User: The target is a bacterial methionine–tRNA ligase, and the binder is an antibody Fv.

Target sequence: MKEEISINDFAKIDIRIGTILAAEHVPETDKLIKCTVDLGEEEPRTIVSGIAHLRDPEDLVGKQVPYIANLAPRTIKGIESNGMLLAVGDSDAFALLHPDNDVPSGTAGK

Starting design: VH: QVQLVQSGAEVKKPGASVKVSCKGSGYTFTKLFMHWVRQAPGQRLEWIGEIDPEKGEAKYNQKFKGRVTLTVDISASTAYMELSSLRSEDTAVYYCAREAKGGALDIWGQGTLVTVSS VL: DVVMTQSPLSLPVTPGEPASISCRSSQSLWSTDLGRSLNWYLQKPGQSPQLLIYGVSSRASGVPDRFSGSGSGTDFTLKISRVEAEDVGVYYCMQDLDDPYTFGQGTKVEIK

How does this design sit on the target?

Model: The predictions give it no reliable placement. Structures and binding effects here are all computed, not measured experimentally. Numbering runs sequentially along each chain; binder residues are marked heavy or light, and the others belong to the target. Each round is compared with the incumbent, the best design so far.

User: What does light D33Q do?

Model: This CDR-L1 aspartate has no assignable contacts, given the uncertain pose. The substitution is predicted to improve binding and is carried forward. Glutamine hydrogen-bonds to target R74, lies against I76 and M84, and makes a backbone-to-backbone hydrogen bond with G50. Its longer, neutral side chain probably reaches the arginine without pressing a charge against hydrophobic neighbours.

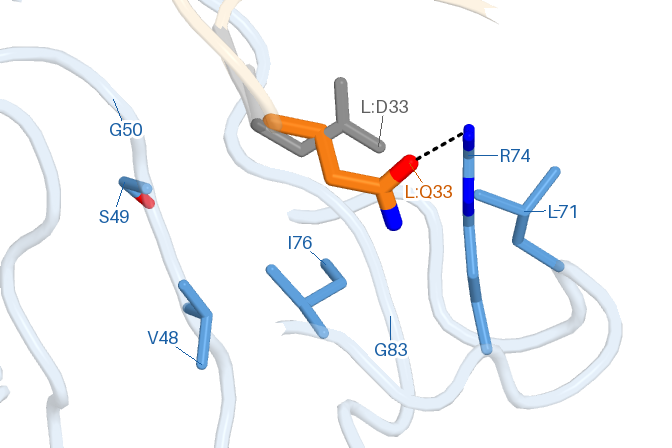
Light D33Q near target G50, R74 and I76, with the old side chain gray, the new one orange and target residues blue. In every panel, a dashed line is a polar contact in that particular model; the discussion ignores those that don't recur across predictions.

User: And heavy K101R, in CDR-H3?

Model: The lysine grazes target P27, E28, T29 and K31. Predicted binding is about the same with arginine, so the incumbent stays. A salt bridge forms with target D30, but the cost of shedding water may offset it.

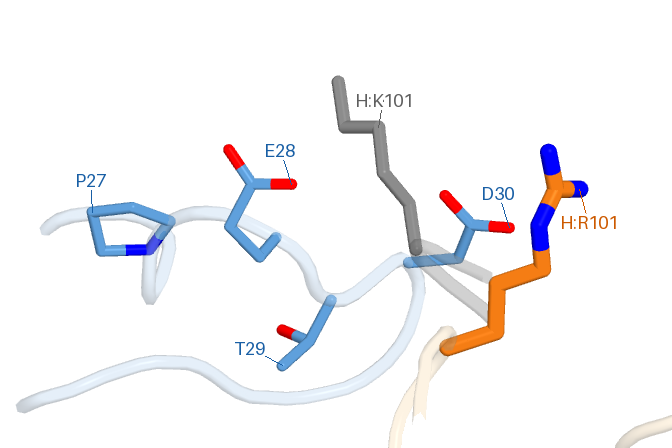
Heavy K101R beside target P27, E28, T29 and D30.

User: How about heavy K55T?

Model: This CDR-H2 lysine has no persistent target contact, and replacing it leaves predicted binding essentially unchanged. Threonine finds no partner either, which likely explains the indifference. Lysine remains.

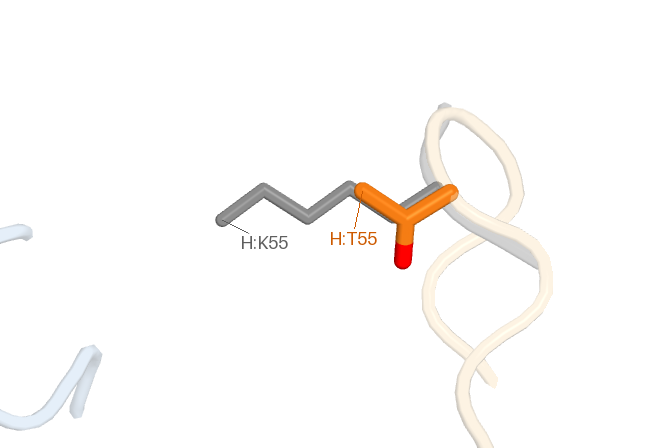
Heavy K55T, with the old binder laid onto the new pose and no target residue close enough to draw.

User: What happens with light Q33S?

Model: The glutamine hydrogen-bonds with target G50 and R74 and rests against I76 and M84. Serine is predicted to impair binding. The pose becomes uncertain, perhaps because serine is too short to span that patch.

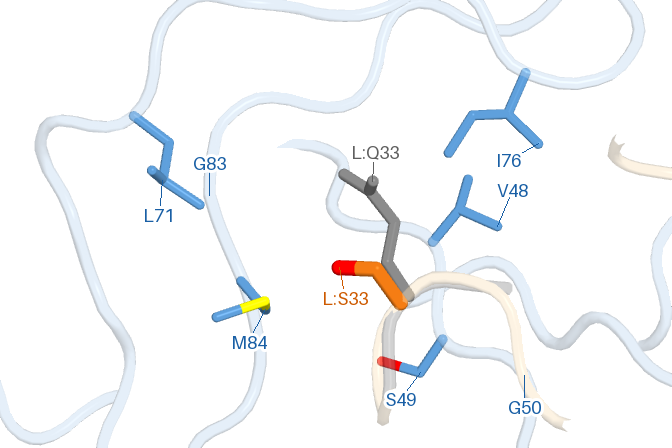
Light Q33S near target G50, I76 and M84.

User: What about heavy K101L?

Model: The lysine skims the target loop around E28 and T29. Leucine makes no appreciable difference to predicted binding and is not kept. Its backbone hydrogen-bonds to T29, and light Y54 gains contact with target K31. However, heavy E99 loses its salt bridge to target K77, and light Q33 loses its bonds to G50 and R74. The gains and losses may cancel.

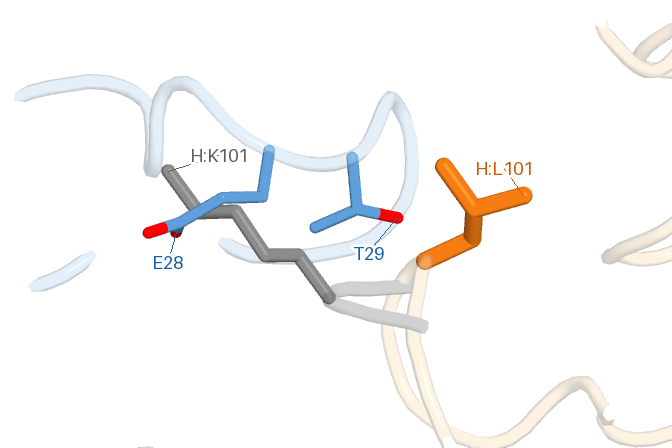
Heavy K101L beside target E28 and T29, with the old binder laid onto the new pose.

User: How does light T32Y fare?

Model: This CDR-L1 threonine pairs backbones with target G50, touches L85 and hydrogen-bonds to the L85 backbone. The substitution is predicted to impair binding. Tyrosine keeps the G50 bond, contacts A87, V88 and F94, and bonds to the G89 backbone. But the L85 interactions disappear, as do light W30's contact with F94 and light Q33's bond to R74. The ring seems to gain its contacts at its neighbours' expense.

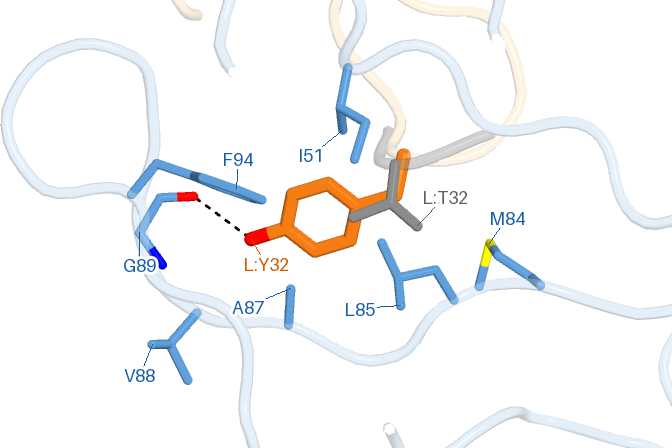
Light T32Y among target L85, A87, V88, G89 and F94.

User: And heavy F33R?

Model: This CDR-H1 phenylalanine has no consistent target contact in the incumbent. Arginine is predicted to impair binding severely, leaving no dependable pose. The incumbent's contacts do not explain this, though a positive charge near target K77 could be unfavorable.

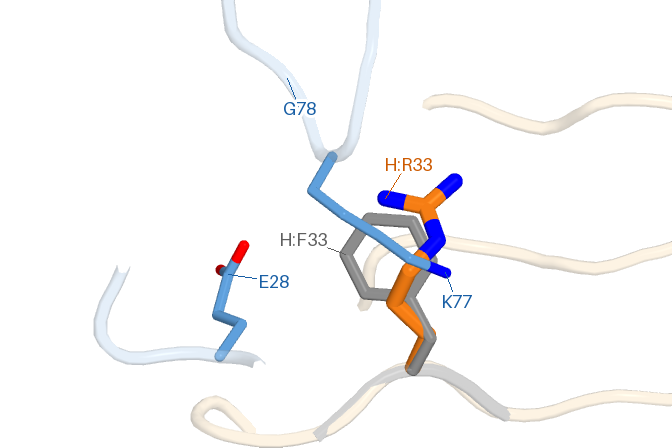
Heavy F33R laid onto the earlier design's pose, near target E28, K77 and G78.

User: What comes of light Q33F?

Model: Glutamine combines bonds to target G50 and R74 with packing against I76 and M84. With phenylalanine, the prediction is impaired binding and an unsettled placement. The ring offers hydrophobic surface, but it cannot replace the amide's hydrogen bonding and may be too rigid to fit.

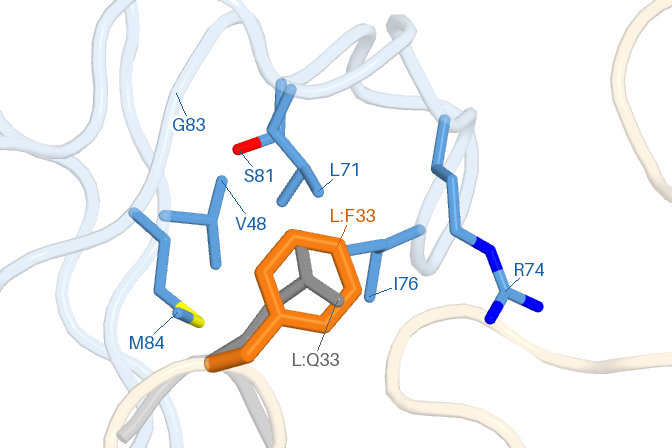
Light Q33F among target L71, R74, I76 and M84.

User: What does light W30A do?

Model: The CDR-L1 tryptophan lies across target H53, L54, D90 and F94. Alanine is predicted to impair binding greatly. No reliable pose remains, presumably because a methyl group cannot cover the broad surface that the indole does.

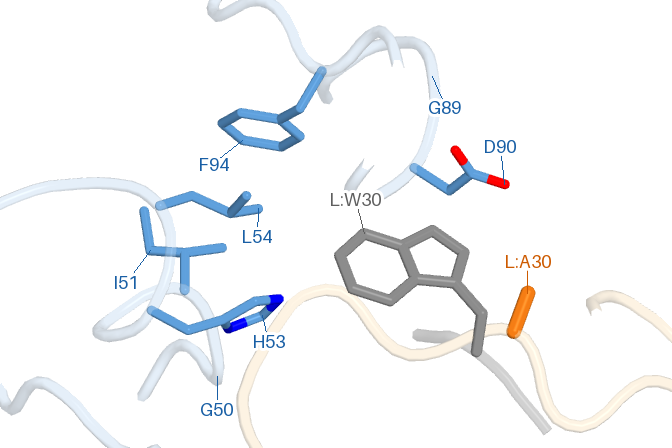
Light W30A laid onto the earlier design's pose, near target H53, L54, D90 and F94.

User: And light G35K, in the same loop?

Model: The glycine just brushes target G50. Lysine is predicted to impair binding sharply, and the binder cannot be placed with confidence. A long side chain may crowd the interface or distort the loop.

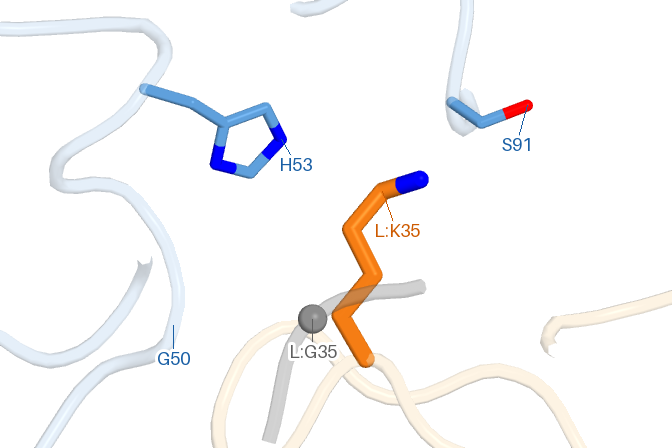
Light G35K near target G50, H53 and S91.

User: How about heavy G102W?

Model: This CDR-H3 glycine makes glancing contact with target T29 and K31. Predicted binding is impaired in this round. With no trustworthy pose, the reason is uncertain, but tryptophan may be too bulky so close to the target loop.

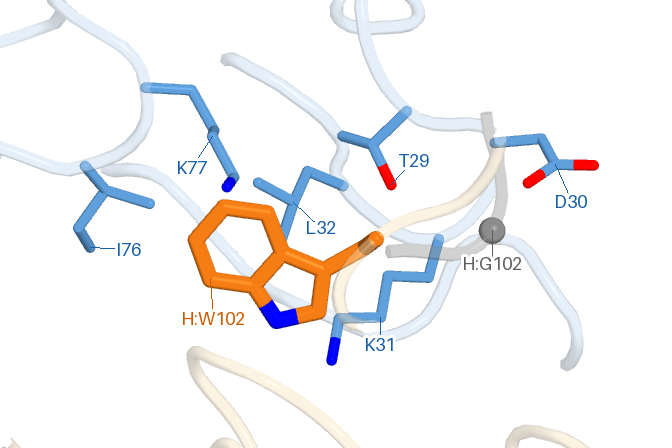
Heavy G102W laid onto the earlier design's pose, near target T29, D30, K31 and K77.

User: What happens with light G35N?

Model: Again the glycine only grazes target G50. Asparagine is predicted to impair binding strongly, with no settled pose. Since it fares as poorly as lysine, this position probably needs glycine's tiny size or its unusual backbone angles.

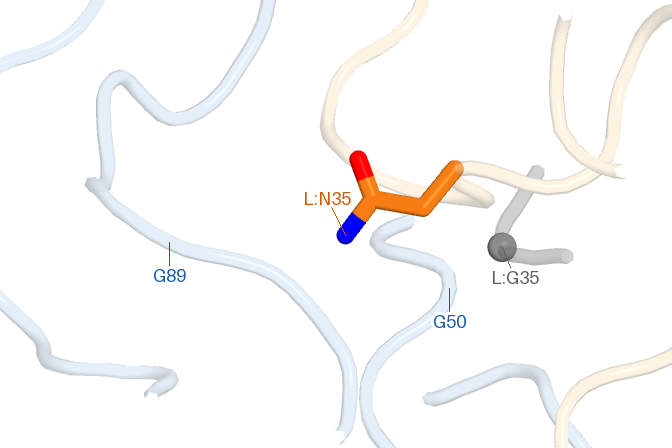
Light G35N beside target G50 and G89.

User: And light Q33H?

Model: The glutamine engages target G50, R74, I76 and M84. Histidine is predicted to impair binding by a wide margin, and its placement is unresolved. It can form hydrogen bonds, but alongside aspartate, serine and phenylalanine, it suggests that the site prefers a neutral amide on a long, flexible arm.

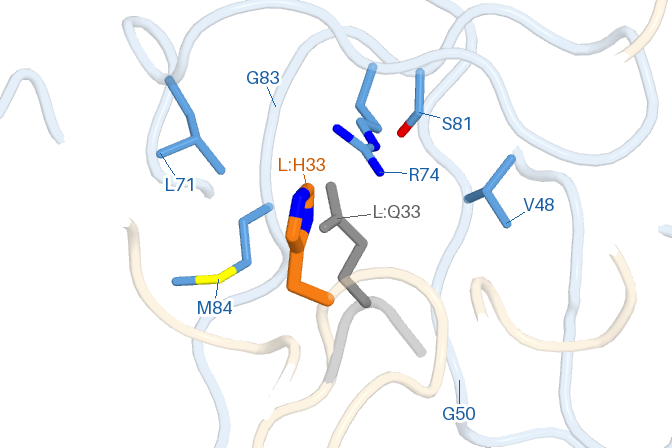
Light Q33H among target G50, L71, R74 and M84.

User: What about heavy G103L?

Model: This CDR-H3 glycine has no lasting contact with the target. Leucine is predicted to improve binding greatly, and this variant becomes the incumbent. The side chain nestles against target K31, L32 and K77. It likely fills vacant space, with the lysines' hydrocarbon stems and L32 supplying a nonpolar surface.

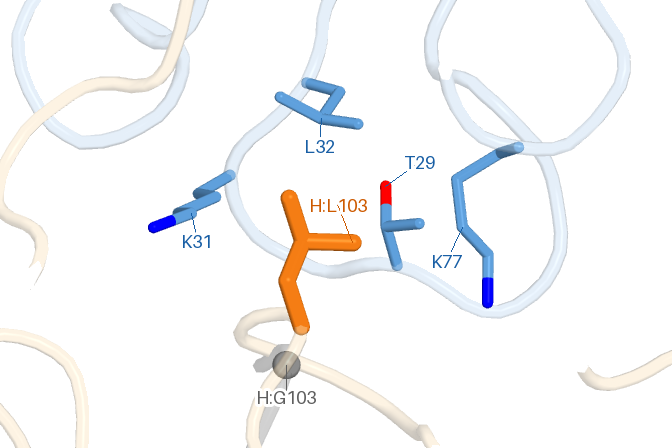
Heavy G103L among target T29, K31, L32 and K77.

User: How does heavy G102S fare?

Model: In the new incumbent, the glycine lightly touches target D30 and K31. Serine is predicted to improve binding and is kept. Its own contacts are equally faint, while light D99 gains a salt bridge with target R74. The local contacts do not explain the gain; a small side chain might steady the loop or shift the binder's seating.

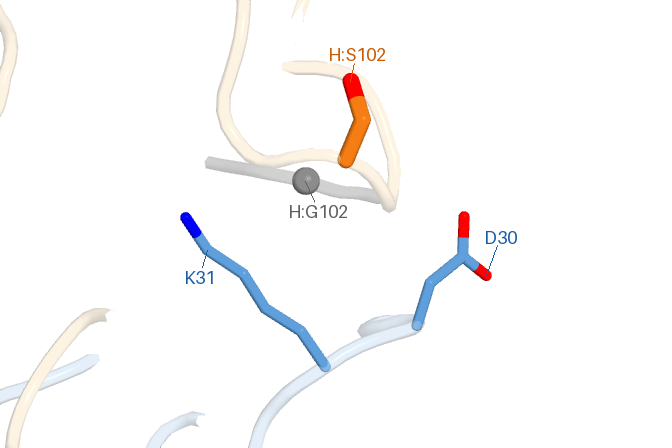
Heavy G102S beside target D30 and K31.

User: What does light T32N do?

Model: The threonine bonds to the backbones of target G50 and L85 and sits against L85. Asparagine is predicted to impair binding severely. It retains those contacts, yet light Q33 loses its hydrogen bond to R74, as it does with tyrosine here. Threonine's compact, branched shape may position its neighbour, although that lost bond may not explain so large an effect.

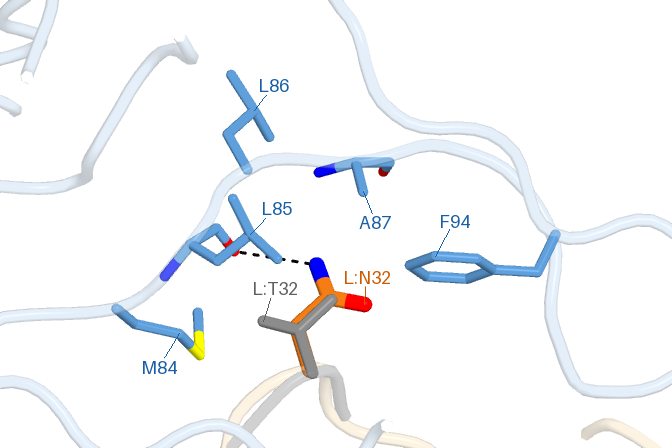
Light T32N near target M84, L85, A87 and F94.

User: Which design is best overall?

Model: The one carrying light D33Q and heavy G102S/G103L. Together they are predicted to improve binding greatly over the start, with a confidently modelled interface.

Final design: VH: QVQLVQSGAEVKKPGASVKVSCKGSGYTFTKLFMHWVRQAPGQRLEWIGEIDPEKGEAKYNQKFKGRVTLTVDISASTAYMELSSLRSEDTAVYYCAREAKSLALDIWGQGTLVTVSS VL: DVVMTQSPLSLPVTPGEPASISCRSSQSLWSTQLGRSLNWYLQKPGQSPQLLIYGVSSRASGVPDRFSGSGSGTDFTLKISRVEAEDVGVYYCMQDLDDPYTFGQGTKVEIK

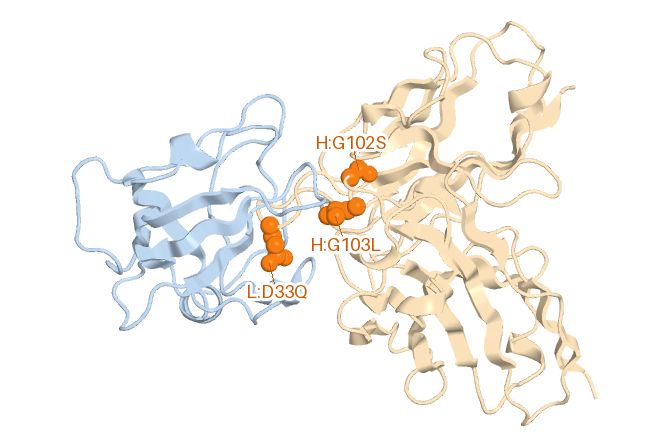
The whole final complex, with the target pale blue, the binder pale orange and side chains that differ from the start as orange spheres.

User: What does this target want from a binder?

Model: The predictions favor a closely fitted CDR-L1. Light W30 supplies a broad aromatic face against target D90 and F94, light T32 a compact partner for the G50 and L85 backbones, and light Q33 a flexible amide reaching R74 beside I76 and M84. Light G35 is best left without a side chain.

In CDR-H3, they favor hydrophobic heavy L103 against target T29, K31, L32 and K77, next to small heavy S102. Heavy F33, which contacts target K77 in the final model, is favored over arginine. Salt bridges join heavy E99 to target K77, light D99 to target R74, and heavy K31 to target E28, though no substitution tests them directly. Heavy K55 and heavy K101 tolerate the replacements tried.

The predictions argue against trimming light W30, replacing light T32, light Q33 or light G35, adding great bulk at heavy 102, or putting a positive charge at heavy 33. New contacts appear most useful when they leave the existing CDR-L1 network intact.